Self-test: what an antibody needs to hold a small helical target

The target is a DUF3572 family protein from Pseudomonadota, and the chain shown may be only one domain of it.

Target sequence: MALLALSWLLGDGERAERLLSLTGMTVDDLRAGASSPRILAEFIRYLEGHEADLIAAADAIGASPAALVNARIQLERQT

The binder is an antibody Fv, with a heavy chain (HC) and a light chain (LC). Residues are numbered straight along each chain as shown, not by an antibody scheme.

Starting binder, HC then LC: VH: QVQLVQSGAEVKKPGSSVKVSCKASGYSFDLYAIHWVRQAPGQGLEWMGWIPPLIDFTQYNEKFKGRVTITADKSTSTAYMELSSLRSEDTAVYYCARQYSGRPYWGQGTTVTVSS VL: DIQMTQSPSSLSASVGDRVTITCKASQNISNDLAWYQQKPGKAPKSLISSASTLNSGVPSRFSGSGSGTDFTLTISSLQPEDFATYFCQQDRRLPWTFGQGTKVEIK

Predicted starting complex, target first:
Amino acid sequence: MALLALSWLLGDGERAERLLSLTGMTVDDLRAGASSPRILAEFIRYLEGHEADLIAAADAIGASPAALVNARIQLERQT
Amino acid sequence: QVQLVQSGAEVKKPGSSVKVSCKASGYSFDLYAIHWVRQAPGQGLEWMGWIPPLIDFTQYNEKFKGRVTITADKSTSTAYMELSSLRSEDTAVYYCARQYSGRPYWGQGTTVTVSS
Amino acid sequence: DIQMTQSPSSLSASVGDRVTITCKASQNISNDLAWYQQKPGKAPKSLISSASTLNSGVPSRFSGSGSGTDFTLTISSLQPEDFATYFCQQDRRLPWTFGQGTKVEIK
């Protein structure tokens, strides 16, 4: 779920640039994203602060915004 | 300037495979997605799959499941699409497209003809 | 998958005519719709993104409108270089899906 949403955001250059600018994540952090619960959780926290993107990401992957928030909670338990 | 230059036209027999290349220049290859779309003669466009930037998480149109492989080589800034078990229905022009904020840049197209 | 239906499939028009092409999505896609122009033997050219945003270098005679499921491309005064096939695309969800195209021909 989280990886699908990350893929959706990275597919749009403006969204990706905004993510990096506002979170301070590096390109290397994003490359590690698929294998890092911490990075995936940080990404979802970013979406939670940007409601329009959270809603759009959830819709694009066939999930609810609440399901994405729950995924973040589960990922944070793994760190 | 952004350019996507694709490999040349190919003629293939049914049952074989084709691998189309898409060499990118004029931008940071690793930061933008590459999509693959085909267009059969006299037909509309059909999305085949994509490789997102930075992460190894390719997705494919289920219509092609098991027959399409999309890869990228960062050192040469080149994306690849391989279609296996070719059929005559796979005769089409194959395009790569770099996504940028709903304004993709398209390669020139690669004609693949599948004939016995 | 989201189905995209264009109308008409073809039309004949004269230079200076106002041309209207419509596109209907099978479900709400907000404003996540693009319009393309394609000439024979050429790759598609992006005209409009986000339903109504005119892309750089595209003449102002092109305009897009609509949201949700119903979208319109308008060419206010057709020029000789505008005879081509036009199609819509949704980028709300993968797979990307495209309208079947509208061929605009010289009358």

The structures and binding outcomes described here are all computed; nothing has been measured.

The site on the target is mostly helical. It offers an apolar surface (L3, L4, L6, L10, L20, V27, L30), small residues (S7, G11, G13, A16), and charges at D12, E14, E17, R31 and D59. In the starting model, HC W50, L54, I55 and F57 cover much of the apolar surface. HC D30 forms a salt bridge with target R31, and LC R92 and R93 do the same with target D59. The starting binder is the first reference, and each mutant is compared with the reference of its moment.

Q: Tell me whether HC Q59S, in CDR-H2, leaves the binder binding the target better or worse than the reference.

A: Worse, by prediction, so the reference stays. HC Q59 only grazes target L4 and S7, and the model finds no reliable placement for S59. Serine is shorter, so it probably reaches the target less well.

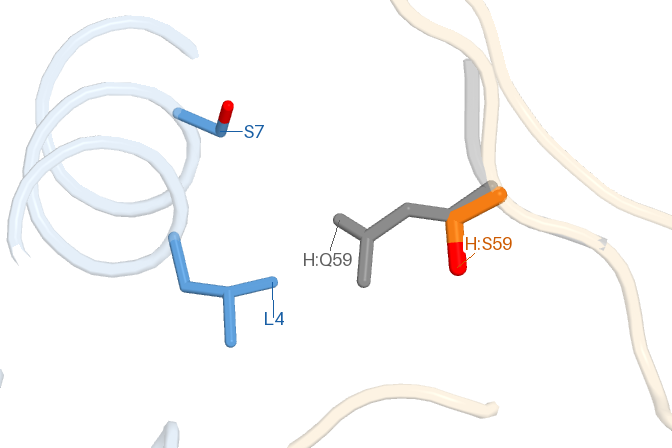
HC Q59S laid onto the earlier design's pose, with the old side chain in gray, the new one in orange and target residues L4 and S7 in blue. In every panel, a dashed line is a polar contact in that particular model; the description keeps to bonds found in a majority of the models.

Q: Label the HC Q99N mutant, edited in CDR-H3, as gain, loss or neutral with respect to binding.

A: Neutral: predicted binding is about the same, and the reference is kept. The Q99 side chain hydrogen-bonds to the backbone of target G11 and rests against that residue. In the mutant, N99 instead makes a backbone-to-backbone hydrogen bond with target G13. Nearby, HC L31 gains contact with target A16 and W50 with W8, while contact with L10 passes from HC P53 to P52. One polar residue replaces another, and the exchange of contacts seems to balance out.

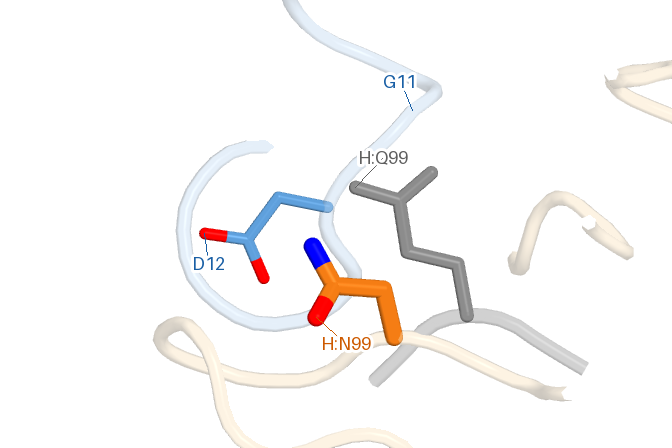
HC Q99N beside target residues G11 and D12.

Q: Statement: HC Y32H in CDR-H1, together with HC S101T in CDR-H3, would impair recognition of the target. True?

A: True, recognition is predicted to be impaired, and the edits are not carried forward. Before them, Y32 lies against target G13 and S101 against target E14. Neither H32 nor T101 has a dependable modelled position. The edits arrive together, so the loss can't be assigned to either one.

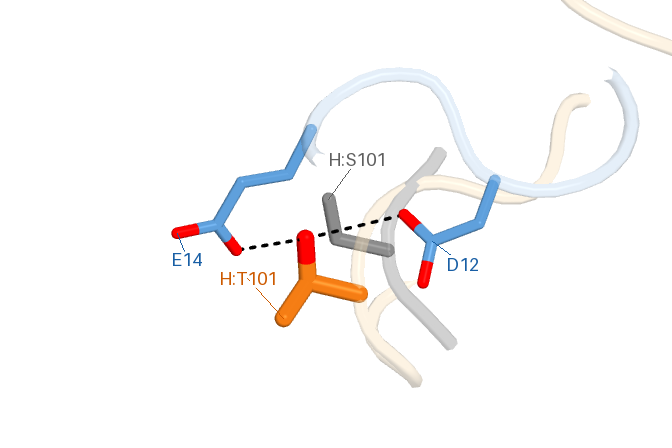
HC S101T beside target residues D12 and E14.

Q: Claim: the HC Q59G mutant is a better binder than the reference. Agree or disagree?

A: Disagree; it probably binds worse, according to the prediction, and the reference stands. This is the CDR-H2 position already tried as serine. The light touch of Q59 on target L4 and S7 is replaced by a glycine whose placement is uncertain. Glycine has no side chain to offer, which fits the idea that some length is useful here.

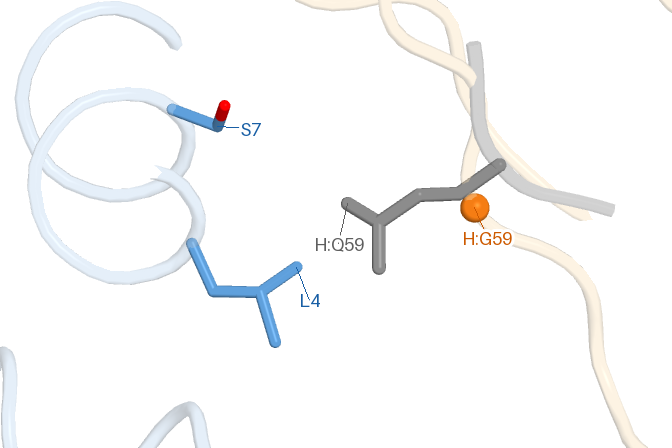
HC Q59G laid near target residues L4 and S7.

Q: Would HC L54R, in CDR-H2, tighten or loosen the grip on the target?

A: Loosen it, by prediction; the reference is unchanged. L54 sits against target V27 and L30, two apolar side chains, and R54 can't be placed with confidence. The likely reason is that a charged arginine is a poor partner for that apolar pair.

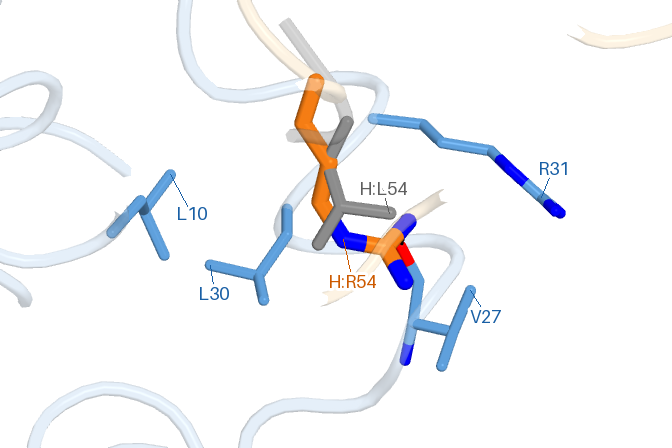
HC L54R among target residues L10, V27, L30 and R31.

Q: Does the mutant carrying HC L31Q in CDR-H1 and HC I55V in CDR-H2 bind the target better or worse than the reference?

A: Worse, as predicted, and neither edit is kept. L31 touches target V27, while I55 covers L6, S7 and L10. Both replacements lack a trustworthy pose. Glutamine is polar and valine is smaller than isoleucine, so either could weaken apolar contact, but this pair doesn't show which matters more.

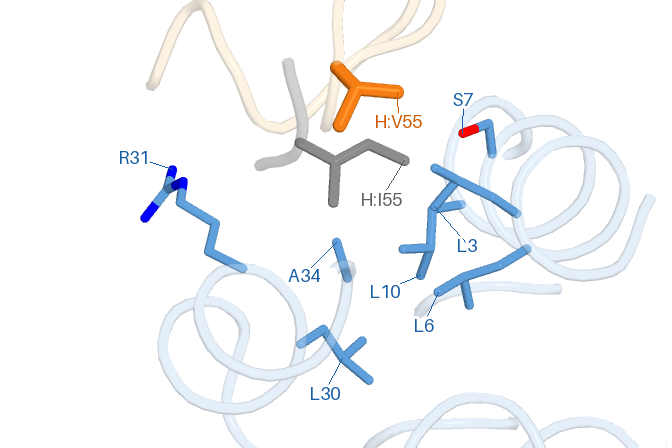
HC I55V among target residues L3, L6, S7, L10, L30, R31 and A34.

Q: Gain, loss or neutral: which label fits LC R92H, in CDR-L3?

A: Neutral; predicted binding is about equal, and the reference stays as it was. R92 makes a salt bridge with target D59, and H92 makes a hydrogen bond to the same residue. Keeping a polar link to that acid may be why the change costs little. HC Y32 also loses its contact with target G13, with no clear overall penalty.

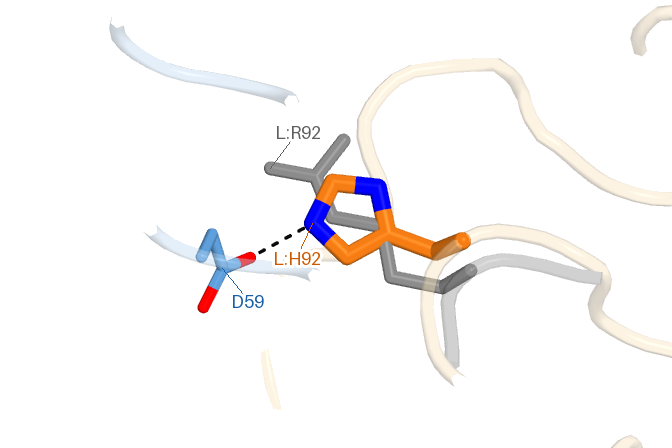
LC R92H beside target residue D59.

Q: Statement: HC P52L, in CDR-H2, would impair recognition of the target. True?

A: Not true; recognition is predicted to improve by a large margin, and this mutant becomes the new reference. P52 hardly meets target S7, whereas L52 rests against target L10. Around it, HC L31 gains A16 and I55 gains A34, while I55 loses S7 and P53 loses L10. A larger apolar side chain facing a leucine is a plausible source of the gain.

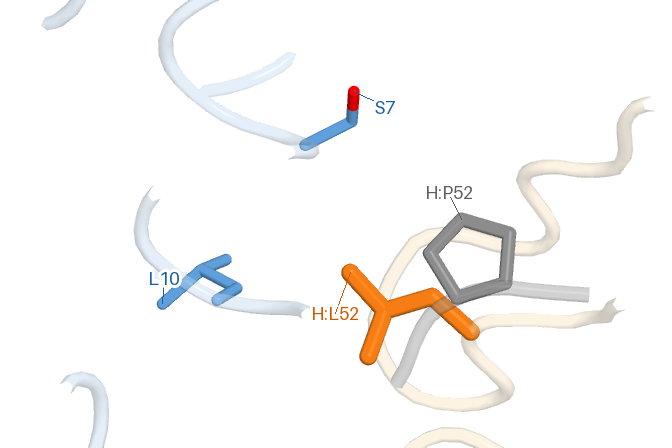
HC P52L beside target residues S7 and L10.

Q: Claim: with HC F57P in CDR-H2 and HC Y100P in CDR-H3, the mutant is a better binder than the reference. Agree or disagree?

A: Disagree; it is predicted to bind far worse, so the P52L reference stays. In that reference, F57 lies on target L3 and S7. Y100 touches G13, E14 and E17 and hydrogen-bonds to E17. Neither proline gets a confident position. Two aromatic side chains disappear at once, which probably removes much contact, though the share of each is unknown.

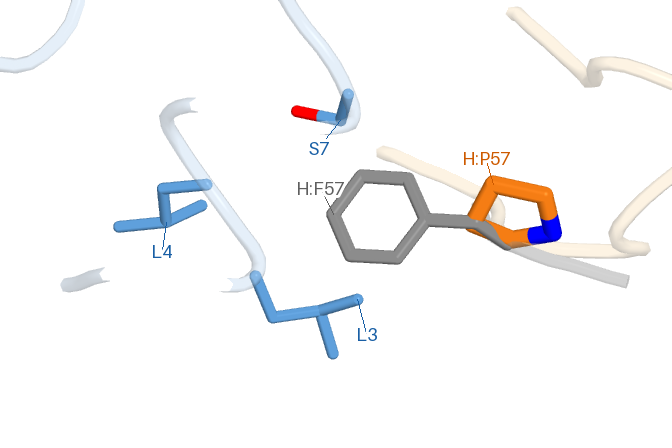
HC F57P laid onto the earlier design's pose, with target residues L3, L4 and S7.

Q: Would HC L54I in CDR-H2 plus HC Y100G in CDR-H3 tighten or loosen the grip on the target?

A: Loosen it, the prediction says, and the reference holds. I54 still makes apolar contact, moving from target L30 and R31 to V27 and L30. G100 merely brushes D12, so Y100's contacts with G13, E14 and E17 are gone, along with its hydrogen bond to E17. HC Q99 also loses its links to D12 and G13, although S101 gains a hydrogen bond to D12. The missing tyrosine looks the likelier cause, but the edits were not tested apart.

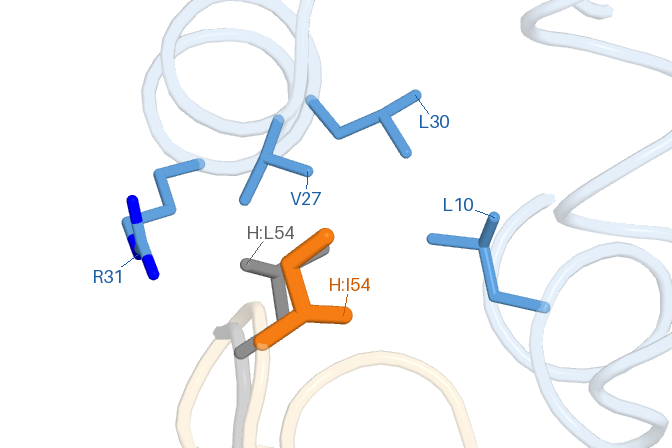
HC L54I among target residues L10, V27, L30 and R31.

Q: Tell me whether HC L31D in CDR-H1 with HC I55V in CDR-H2 gives better or worse binding than the reference.

A: Far worse, by prediction; the reference is retained. L31 sits on target A16 and L20, and I55 on target A34. Neither D31 nor V55 settles into a clear pose. Aspartate brings a charge to an apolar patch, a plausible source of harm, but I55V comes with it and the two effects can't be separated.

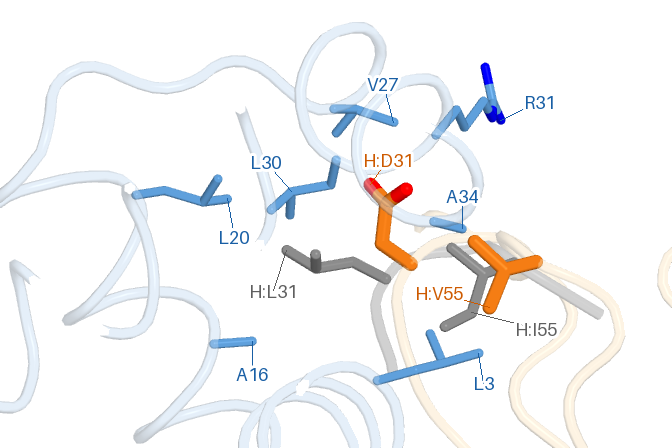
HC I55V and L31D among target residues L3, A16, L20, V27, L30, R31 and A34.

Q: Label HC I55D, a single edit in CDR-H2, as gain, loss or neutral.

A: Loss, and a large one in the prediction; the reference remains. I55 touches target A34, and D55 has no confident placement. Here the edit stands alone, so the predicted loss belongs to position 55. A charged side chain probably suits this largely apolar neighborhood badly.

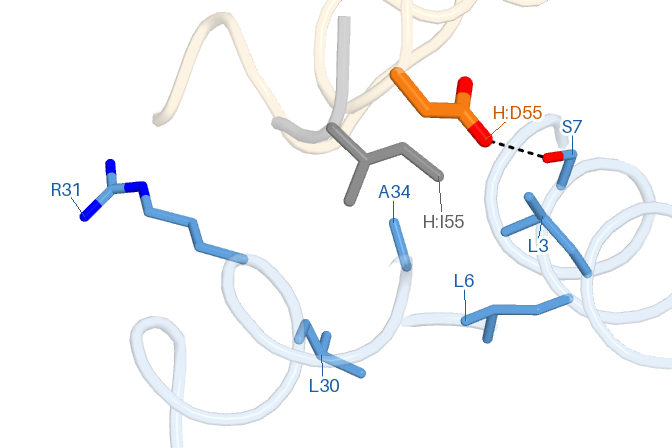
HC I55D among target residues L3, L6, S7, L30, R31 and A34.

Q: Statement: HC A33V, in CDR-H1, would impair recognition of the target. True?

A: True, recognition is predicted to be impaired severely, and the reference doesn't change. The contacts at position 33 don't explain this: V33 still touches target G11, as A33 does, and adds a backbone-to-backbone hydrogen bond with L10. Elsewhere, HC W50 loses G11, Y32 loses its hydrogen bond to E17, and L31 loses A16. The bulkier valine may disturb its neighbors.

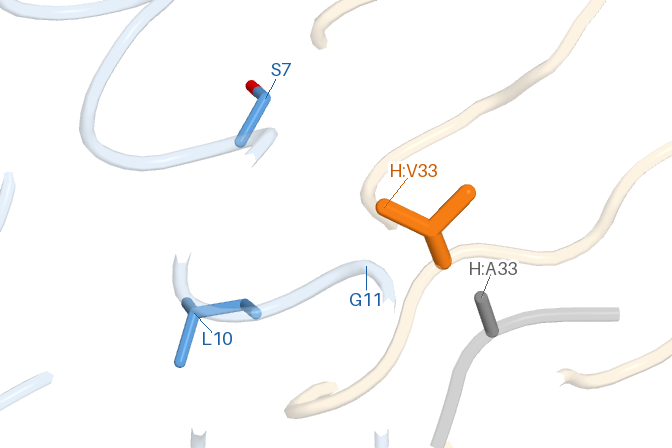
HC A33V beside target residues S7, L10 and G11.

Q: Claim: the mutant with HC F29I and HC Y32Q, both in CDR-H1, is a better binder than the reference. Agree or disagree?

A: Agree, it is predicted to bind better, and it becomes the new reference. The contacts give no simple reason. Neither F29 nor I29 holds a steady contact with the target, and Q32 gives up Y32's contacts with G13 and E17, including a hydrogen bond to E17. HC L52 gains S7 and I55 gains L10, while HC Q99 loses D12 and LC R93 loses its packing against D59. Credit can't be divided between the two edits.

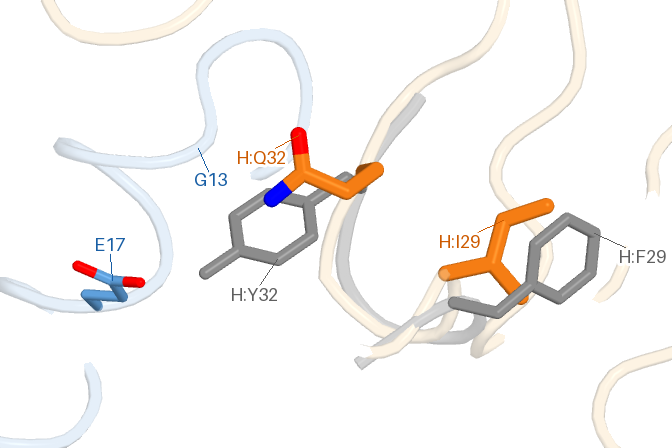
HC Y32Q and F29I, with target residues G13 and E17.

Q: Would HC S28T together with HC A33V, both in CDR-H1, tighten or loosen the grip on the target?

A: Loosen it, and by a wide margin in the prediction; the reference is not replaced. T28 only skims target R31, where S28 had no steady contact. V33 touches S7 and G11 and bonds backbone to backbone with L10, yet HC W50 again loses G11 and I55 loses L10. As with A33V alone, crowding by the larger valine is a possible cause, though S28T may contribute.

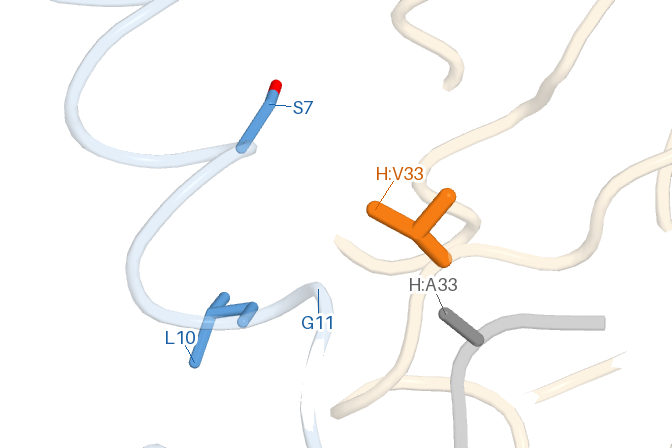
HC A33V beside target residues S7, L10 and G11.

The overall best is therefore the starting binder with HC P52L, F29I and Y32Q. It is predicted to bind far better than the start.

Final binder, HC then LC: VH: QVQLVQSGAEVKKPGSSVKVSCKASGYSIDLQAIHWVRQAPGQGLEWMGWILPLIDFTQYNEKFKGRVTITADKSTSTAYMELSSLRSEDTAVYYCARQYSGRPYWGQGTTVTVSS VL: DIQMTQSPSSLSASVGDRVTITCKASQNISNDLAWYQQKPGKAPKSLISSASTLNSGVPSRFSGSGSGTDFTLTISSLQPEDFATYFCQQDRRLPWTFGQGTKVEIK

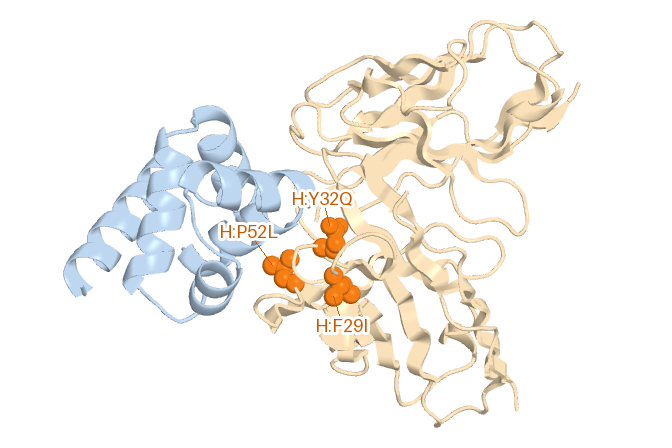
The whole final complex, with the target in pale blue, the binder in pale orange and the side chains that differ from the start as orange spheres.

What does this target want from a binder? The predictions favor an apolar CDR-H2. Leucine at HC 52 meets target S7 and L10, isoleucine at 55 meets L6 and L10, and phenylalanine at 57 meets L3 and S7. Charge is disfavored at 54 and 55, where L54R and I55D each fail alone. Valine at 55 appears only in losing pairs, so its own cost is uncertain, as is that of proline at 57. Glutamine at 59 looks better than serine and probably better than glycine.

In CDR-H1, the predictions favor keeping alanine at 33, since valine there accompanies a large loss both times. Leucine at 31 meets target A16 and L20, and its polar and charged replacements lose, though always alongside I55V. Position 32 tolerates glutamine when paired with F29I, so its tyrosine isn't essential. In CDR-H3, tyrosine at 100 appears valuable for reaching G13, E14 and E17, but it was only ever changed with a partner. Position 99 accepts asparagine.

At the charged edges, a negative residue suits target R31, as HC D30 shows, and LC R92 and R93 suit target D59. Histidine at LC 92 looks acceptable too, so a polar link to D59 may be enough at that position.